# An antibody interface with an adhesin regulatory protein

The starting design is an antibody Fv set against an adhesin biosynthesis transcription regulatory family protein from Alteromonadales.

Target sequence: MKYLIQGGESSKRIALLLSLTRIDSKAIREALEDHYVLGVQDIVAVARHSVDRGNFTRAQKRLENVAATVEQIKELDWAKFIASGISQRLKDRM

Starting design: VH: QVQLVQSGAEVKKPGASVKVSCKAFGYTFTDYDMHWVRQAPGQGLEWVGWINIEGGATNYAQKFQGRVTMTRDTSISTAYMELSRLRSDDTAVYYCARNDNDNPGLDIWGQGTMVTVSS VL: DIQMTQSPSSVSASVGDRVTIACRASESINNILNWYQQRPGKAPQLLIYAASNLESGVPSRFSGSGSGTDFTLTINSLQPEDFATYYCQQSWSPLLTFGGGTKLEIK

Modelled complex:
């Protein structure tokens, strides 16, 4: 299941997701931004930054896993918000 | 048969907008990106921009930034390019072209849509 | 923006001739250079991608070479259907650009 979209992510969102990983290589981080923010094809992104294709693929997988976890957290927070809103309405009717 | 079929020719006045459609056949529309390329009469090819069909993300050539909007409707396998505040030098044939996911080339092109802007 | 310069702008040749068309990028684009053929009144067609790879269905008389900034398209033993305009195009930048074109005319 893909949570990251080629060319569809903001630089700010990618930076936040990267901060939740141990990806330290400047070249790999820049290649990921080229792909997800600028929409550069992954074969071009690895060539632009002289990154090993295997290392890039592993970095993409790590970033996808973080993105998936963030979506699960958002689902839990949304459910909590809805439950809180319903509870307040019941209190107001008392 | 894989093909891209574009909407018909348009005649517009300066200041108007035009929206060109590009319908995809014979392949999974969301698996490929779409580019728009124009060609003024007797001139070369000029890239206008790109849209990620799956996610809807766009990227435009600087000269069109602020005047072009690229969209798609995945339910009918159709991409769109809208160009606003038309000028006479926007007169051109506008092509949609599919980007291969595995290779950097534009492998399938529409037949082109002539847009004429005359005062 | 990466500027793409094609030369010559036009060339006259006969059926059976060998023709070479040059394309130069304003900065290195590695091998991320594509070639297209456009016949009069028709949409462009992809011939070669990534400098040297023939697109499916393209005759073997077409070949491409180069990397960095200098690229060539070669057509061996020209056929009547090869008289068209040829464009190079880079995909290295997120902002794609085309060369100015080379018109190949019958002599």
């Amino acid at each position: 299941m893909k949570y990251l979209i080629q060319g569809g992510e903001s630089s700010k969102r990618i930076a936040l997701l990267l901060s939740l990983t141990r990806i330290d290589s400047k070249a790999i981080r820049e290649a990921l931004e080229d792909h997800y923010v600028l929409g550069v094809q992954d074969i071009v992104a690895v060539a632009r930054h002289s990154v090993d294709r295997g290392n890039f693929t592993r970095a993409q997988k790590r970033l996808e896993n973080v993105a998936a976890t963030v979506e699960q957290i958002k689902e839990l927070d949304w459910a909590k918000f809805i439950a809180s809103g319903i509870s307040q309405r019941l209190k107001d009717r008392m | 048969q894989v093909q891209l079929v574009q909407s018909g020719a348009e005649v517009k006045k300066p200041g108007a907008s035009v929206k060109v459609s590009c319908k995809a056949f014979g392949y999974t529309f969301t698996d490929y990106d779409m580019h728009w390329v124009r060609q003024a009469p007797g001139q070369g090819l000029e890239w206008v921009g790109w849209i990620n069909i799956e996610g809807g993300a766009t990227n435009y050539a600087q000269k069109f930034q602020g005047r072009v909007t690229m969209t798609r409707d995945t339910s009918i396998s159709t991409a769109y390019m809208e160009l606003s505040r038309l000028r006479s030098d926007d007169t051109a044939v506008y092509y949609c072209a599919r980007n291969d996911n595995d290779n950097p080339g534009l492998d399938i092109w529409g037949q082109g849509t002539m847009v004429t802007v005359s005062s | 923006d990466i500027q793409m310069t094609q030369s010559p702008s036009s060339v006259s040749a006969s059926v059976g001739d060998r023709v070479t068309i040059a394309c130069r990028a304003s900065e290195s684009i590695n091998n991320i250079l594509n070639w297209y053929q456009q016949r009069p009144g028709k949409a462009p067609q992809l011939l070669i991608y990534a400098a040297s790879n023939l697109e499916s269905g393209v005759p073997s008389r077409f070949s491409g070479s180069g990397s960095g900034t200098d690229f060539t398209l070669t057509i061996n033993s020209l056929q009547p259907e090869d008289f068209a305009t040829y464009y190079c195009q880079q995909s290295w930048s997120p902002l794609l650009t085309f060369g100015g074109g080379t018109k190949l005319e019958i002599k």

Binder residues are marked HC for the heavy chain or LC for the light chain, and numbering runs sequentially along each chain, without an antibody numbering scheme.

In CDR-H2, HC W50 rests against target G39 and HC A57 against target G7. HC N103, in CDR-H3, makes a backbone hydrogen bond to target Q41. From CDR-L3, LC P94 lies against target L38 and V40, while LC W92 covers target A47 and R48 and hydrogen-bonds through its backbone to that arginine.

Every structure here, and every gain, loss or lack of change in affinity, is estimated by computation rather than measured.

## The CDR3 loops and the target helix

What does HC P104L do in CDR-H3? It is expected to reduce affinity, so the starting design stays. The proline only grazes target Q41 and I43, whereas leucine presses against both and reaches target V44. The added contact does not explain the loss, but proline restricts the backbone and may help to shape this loop.

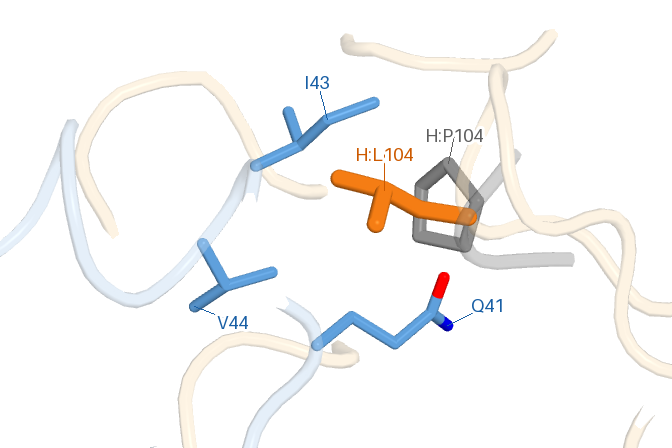
HC P104L, with the old side chain in gray, the new one in orange, and target Q41, I43 and V44 in blue. Each close-up shows one of several predicted models, with close polar atoms joined by dashes; only those that persist from model to model count as bonds in the text.

How does LC W92E fare beside target R48? This mutant is a poorer predicted binder than the starting design and is set aside. Tryptophan lays a broad ring over target A47 and R48. The glutamate cannot be placed reliably, so its contacts are unknown, though losing the ring is a plausible cost.

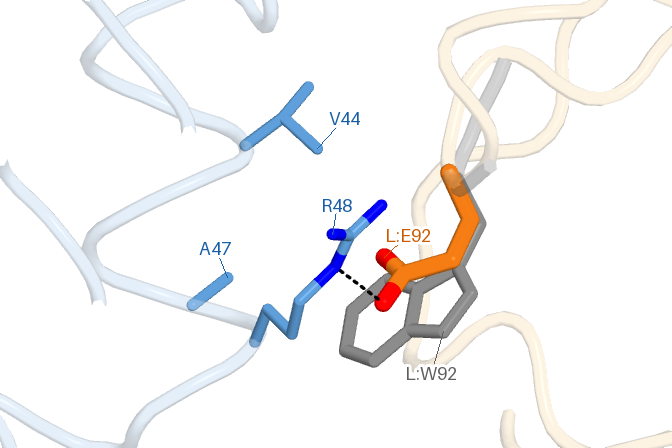
LC W92E beside target V44, A47 and R48.

## The heavy-chain loops, the target's N-terminal stretch and Q41

What follows from HC E54W in CDR-H2? The predicted effect is positive, and this mutant becomes the best design so far. The glutamate has no stable contact with the target, while tryptophan settles against target K2. A lysine has a long hydrocarbon stem beneath its charge, which may be why an aromatic ring suits it here.

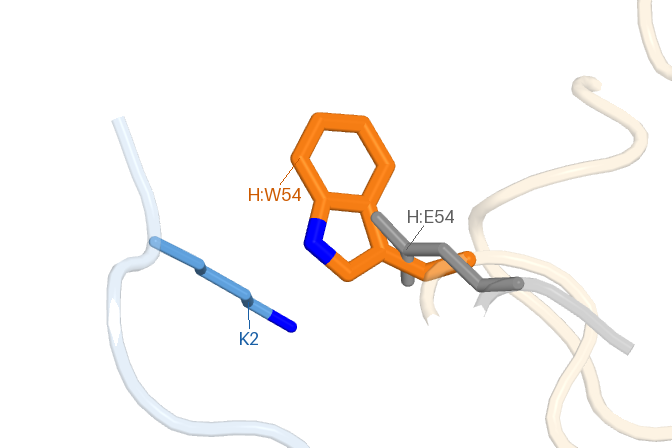
HC E54W beside target K2.

How does the same loop respond to HC A57Q? The mutant is predicted to bind worse than the best design so far, and alanine stays. Glutamine keeps the contact with target G7 and extends it to G8. Elsewhere, HC D33 gains a hydrogen bond to target Q6 and HC N52 gains one to that residue's backbone, but HC P104 loses contact with target I43. The longer side chain may shift the fit at a cost that the new bonds do not repay.

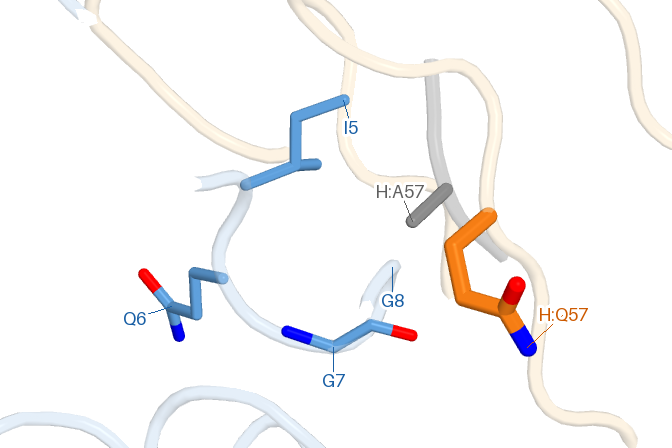
HC A57Q with target I5, Q6, G7 and G8.

What happens when HC N99Q lengthens an amide side chain in CDR-H3? The mutation is expected to enhance affinity and is carried forward with HC E54W. Asparagine scarcely reaches target Q41, but glutamine, one methylene longer, lies against it. That closer fit probably accounts for the gain, which comes even though HC P104 loses its contact with target I43.

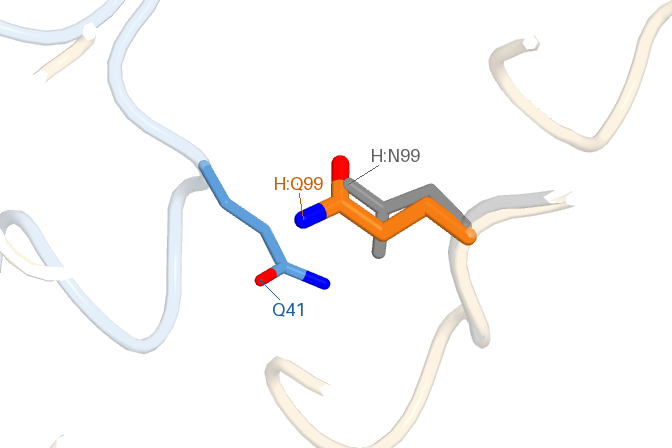
HC N99Q beside target Q41.

What is the effect of HC W50D? The mutant is predicted to bind far worse and is dropped. In the best design so far, HC W50 rests against target Q6. The aspartate's position is too uncertain to describe, but exchanging a large ring for a short, charged group probably removes a supporting surface and may put a charge where water cannot easily reach it.

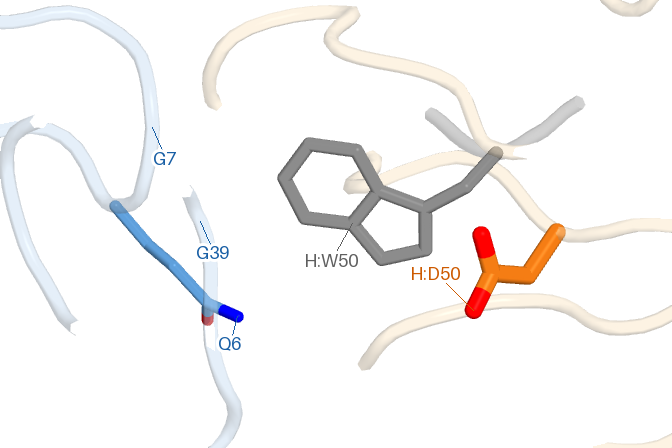
HC W50D with target Q6, G7 and G39.

Does HC D33N, in CDR-H1, make a difference? It gives a better predicted binder, making HC D33N/E54W/N99Q the best design so far. Aspartate only brushes target Q6, whereas asparagine hydrogen-bonds to it. The two are similar in size, but the neutral amide can donate hydrogen bonds as well as accept them, which likely suits a glutamine partner. HC W54 also gains a hydrogen bond to the backbone of target K2, so some of the benefit may be indirect.

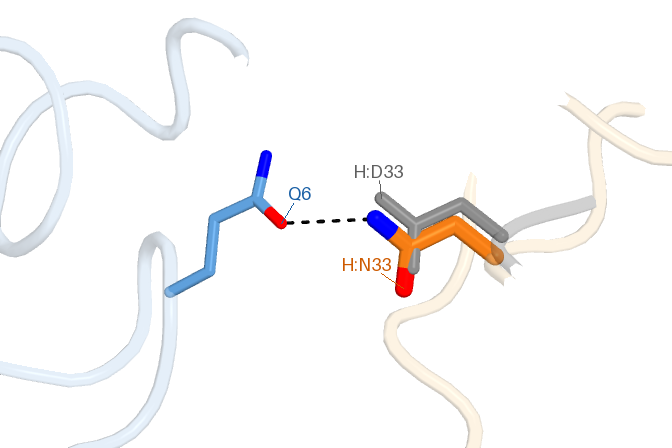
HC D33N beside target Q6.

What about HC D100E, which lengthens an acid in CDR-H3? Predicted affinity is essentially unchanged, and aspartate is retained. Both residues hydrogen-bond to target Q41 through their backbone, which would explain why the extra length matters little.

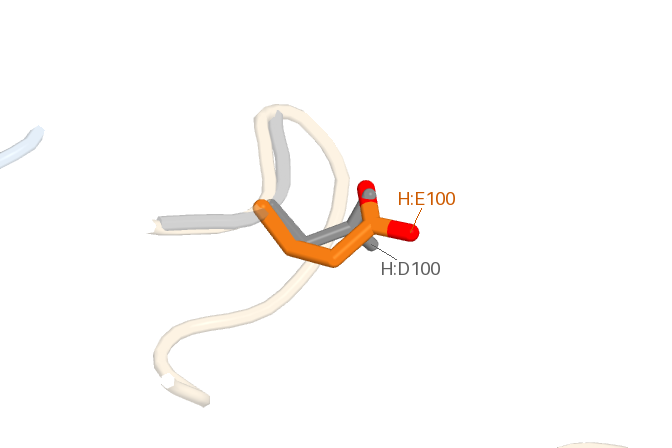
HC D100E, with no target residue close enough to be drawn.

How does CDR-H2 take HC G55P? The predicted effect is strongly negative, so glycine stays. Neither residue does more than skim target I5, and the contact changes lie elsewhere. HC W54 loses its hydrogen bond to the target K2 backbone and LC W92 comes away from target A47, while HC Q99 gains a hydrogen bond to target Q41 and LC P94 meets target G39. Glycine allows backbone angles that proline cannot adopt, so the mutation may distort the loop and unsettle the wider fit.

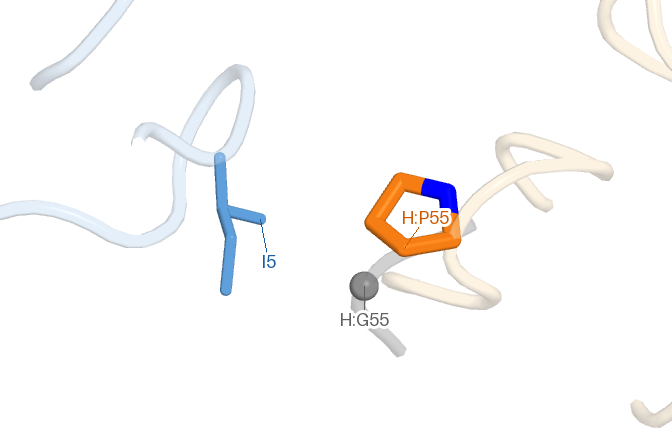
HC G55P beside target I5.

Does HC N103T alter the hold of CDR-H3? The mutant is predicted to bind about as well as the best design so far and is not adopted. Threonine preserves the backbone hydrogen bond to target Q41. HC N52 gains contact with target I5 and HC Q99 gains a hydrogen bond to target Q41, yet these bring no clear predicted benefit.

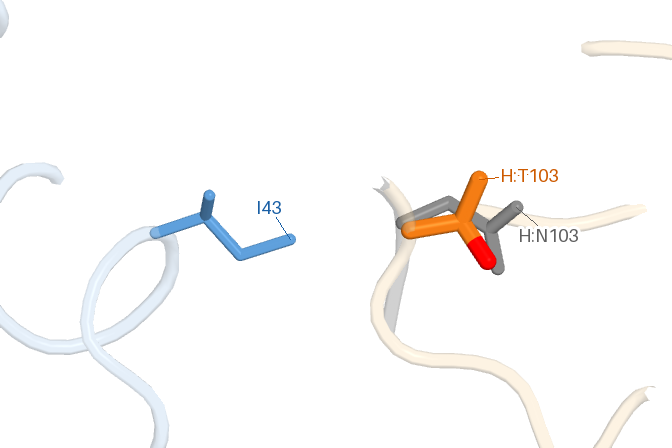
HC N103T beside target I43.

## CDR-L3 and the sites at target Q6 and Q41

What does LC W92E do when added to HC D33N/E54W/N99Q? It is expected to reduce affinity greatly, and tryptophan is kept. This time the glutamate can be placed: it retains the backbone hydrogen bond to target R48 and forms a salt bridge with it. However, the ring's close contact with target A47 and R48 is gone. Pairing the charges apparently cannot make up for uncovering this patch of helix.

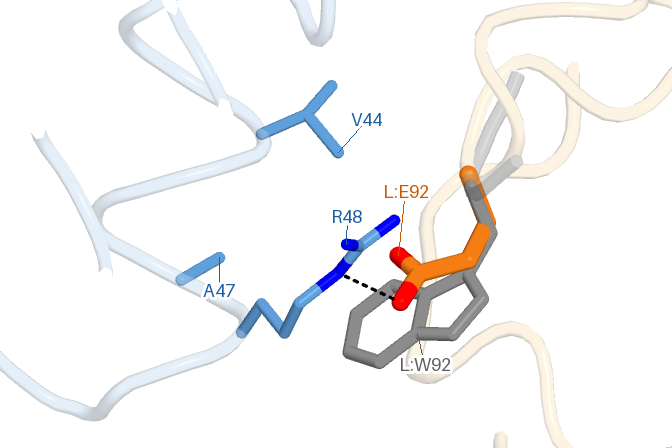
LC W92E with target V44, A47 and R48.

How does HC N33T compare with the best design so far? It is a poorer predicted binder, so asparagine remains. Threonine makes only glancing contact with target Q6, and the hydrogen bond from this position disappears. HC W50 also loses contact with target Q6, although HC Q99 gains a hydrogen bond to target Q41. Taken with the aspartate result, this suggests that the site needs both the reach and the donor group of an amide.

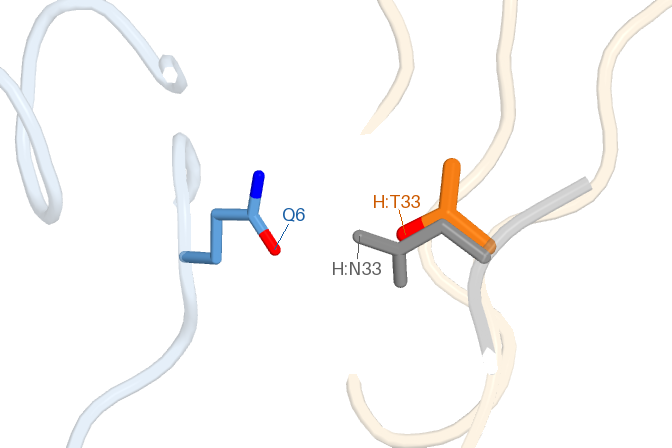
HC N33T beside target Q6.

What comes of LC P94A in CDR-L3? The predicted effect is neutral, and proline stays. Proline lies against target L38 and V40, while alanine meets target G39 and V40. One small nonpolar contact seems to stand in for the other.

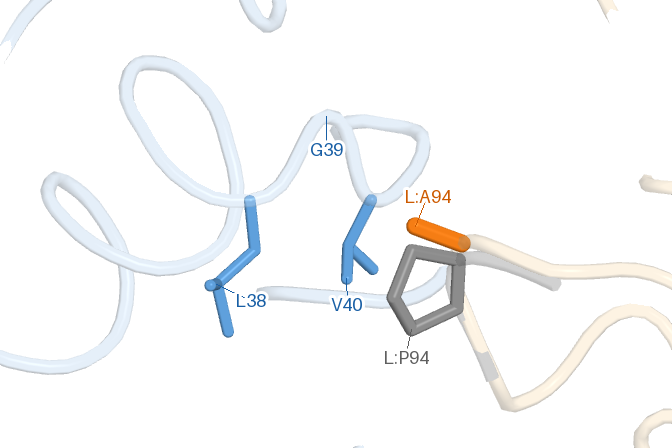
LC P94A with target L38, G39 and V40.

What if HC Q99L puts a nonpolar side chain beside target Q41? The mutant is predicted to bind worse, and glutamine is retained. Leucine still sits against target Q41, but LC I32 loses its contact with target V44. Since asparagine also fares worse than glutamine, the position may favor length and a polar tip together, though the local contacts do not settle the matter.

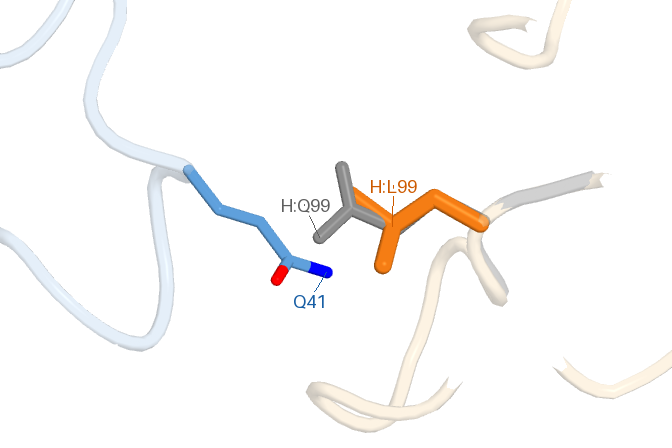
HC Q99L beside target Q41.

Does removing a hydroxyl with LC S93A matter? It is expected to leave affinity about the same and is not carried forward. Serine and alanine each come just within reach of target R48, so the hydroxyl appears to contribute little.

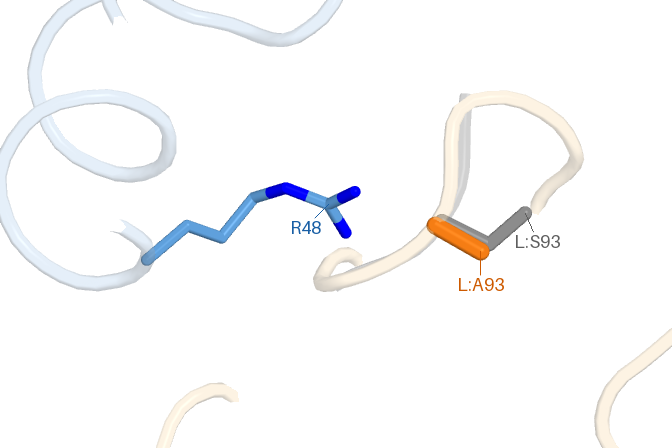
LC S93A beside target R48.

## The whole interface

The best design overall is HC D33N/E54W/N99Q, with the light chain unchanged. It is predicted to bind far better than the starting design, and its interface is modelled with confidence.

Final design: VH: QVQLVQSGAEVKKPGASVKVSCKAFGYTFTDYNMHWVRQAPGQGLEWVGWINIWGGATNYAQKFQGRVTMTRDTSISTAYMELSRLRSDDTAVYYCARQDNDNPGLDIWGQGTMVTVSS VL: DIQMTQSPSSVSASVGDRVTIACRASESINNILNWYQQRPGKAPQLLIYAASNLESGVPSRFSGSGSGTDFTLTINSLQPEDFATYYCQQSWSPLLTFGGGTKLEIK

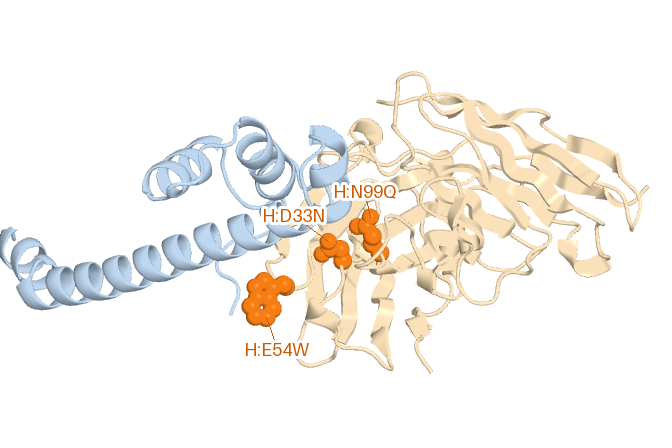
The final complex, with the target in pale blue, the binder in pale orange and the side chains of HC D33N/E54W/N99Q as orange spheres.

Along the target's N-terminal stretch, the predictions favor aromatic rings and a neutral amide: HC W54 against target K2 and bonded to its backbone, HC W50 against target Q6, and HC N33 hydrogen-bonded to that same glutamine. Nearby, they favor keeping HC G55 flexible and HC A57 small.

At target Q41, they favor the long amide of HC Q99, supported by backbone hydrogen bonds from HC D100 and HC N103, which tolerate glutamate and threonine respectively. On the target helix, they favor the large ring of LC W92 over A47 and R48, with LC I32 resting on target V44. Beside target V40, proline or alanine serves at LC position 94, and LC position 93 accepts serine or alanine.

The predictions argue most strongly against putting an acid in place of HC W50 or LC W92, or a proline in place of HC G55. They also disfavor aspartate or threonine at HC position 33, glutamine at HC position 57, and leucine at HC positions 99 and 104.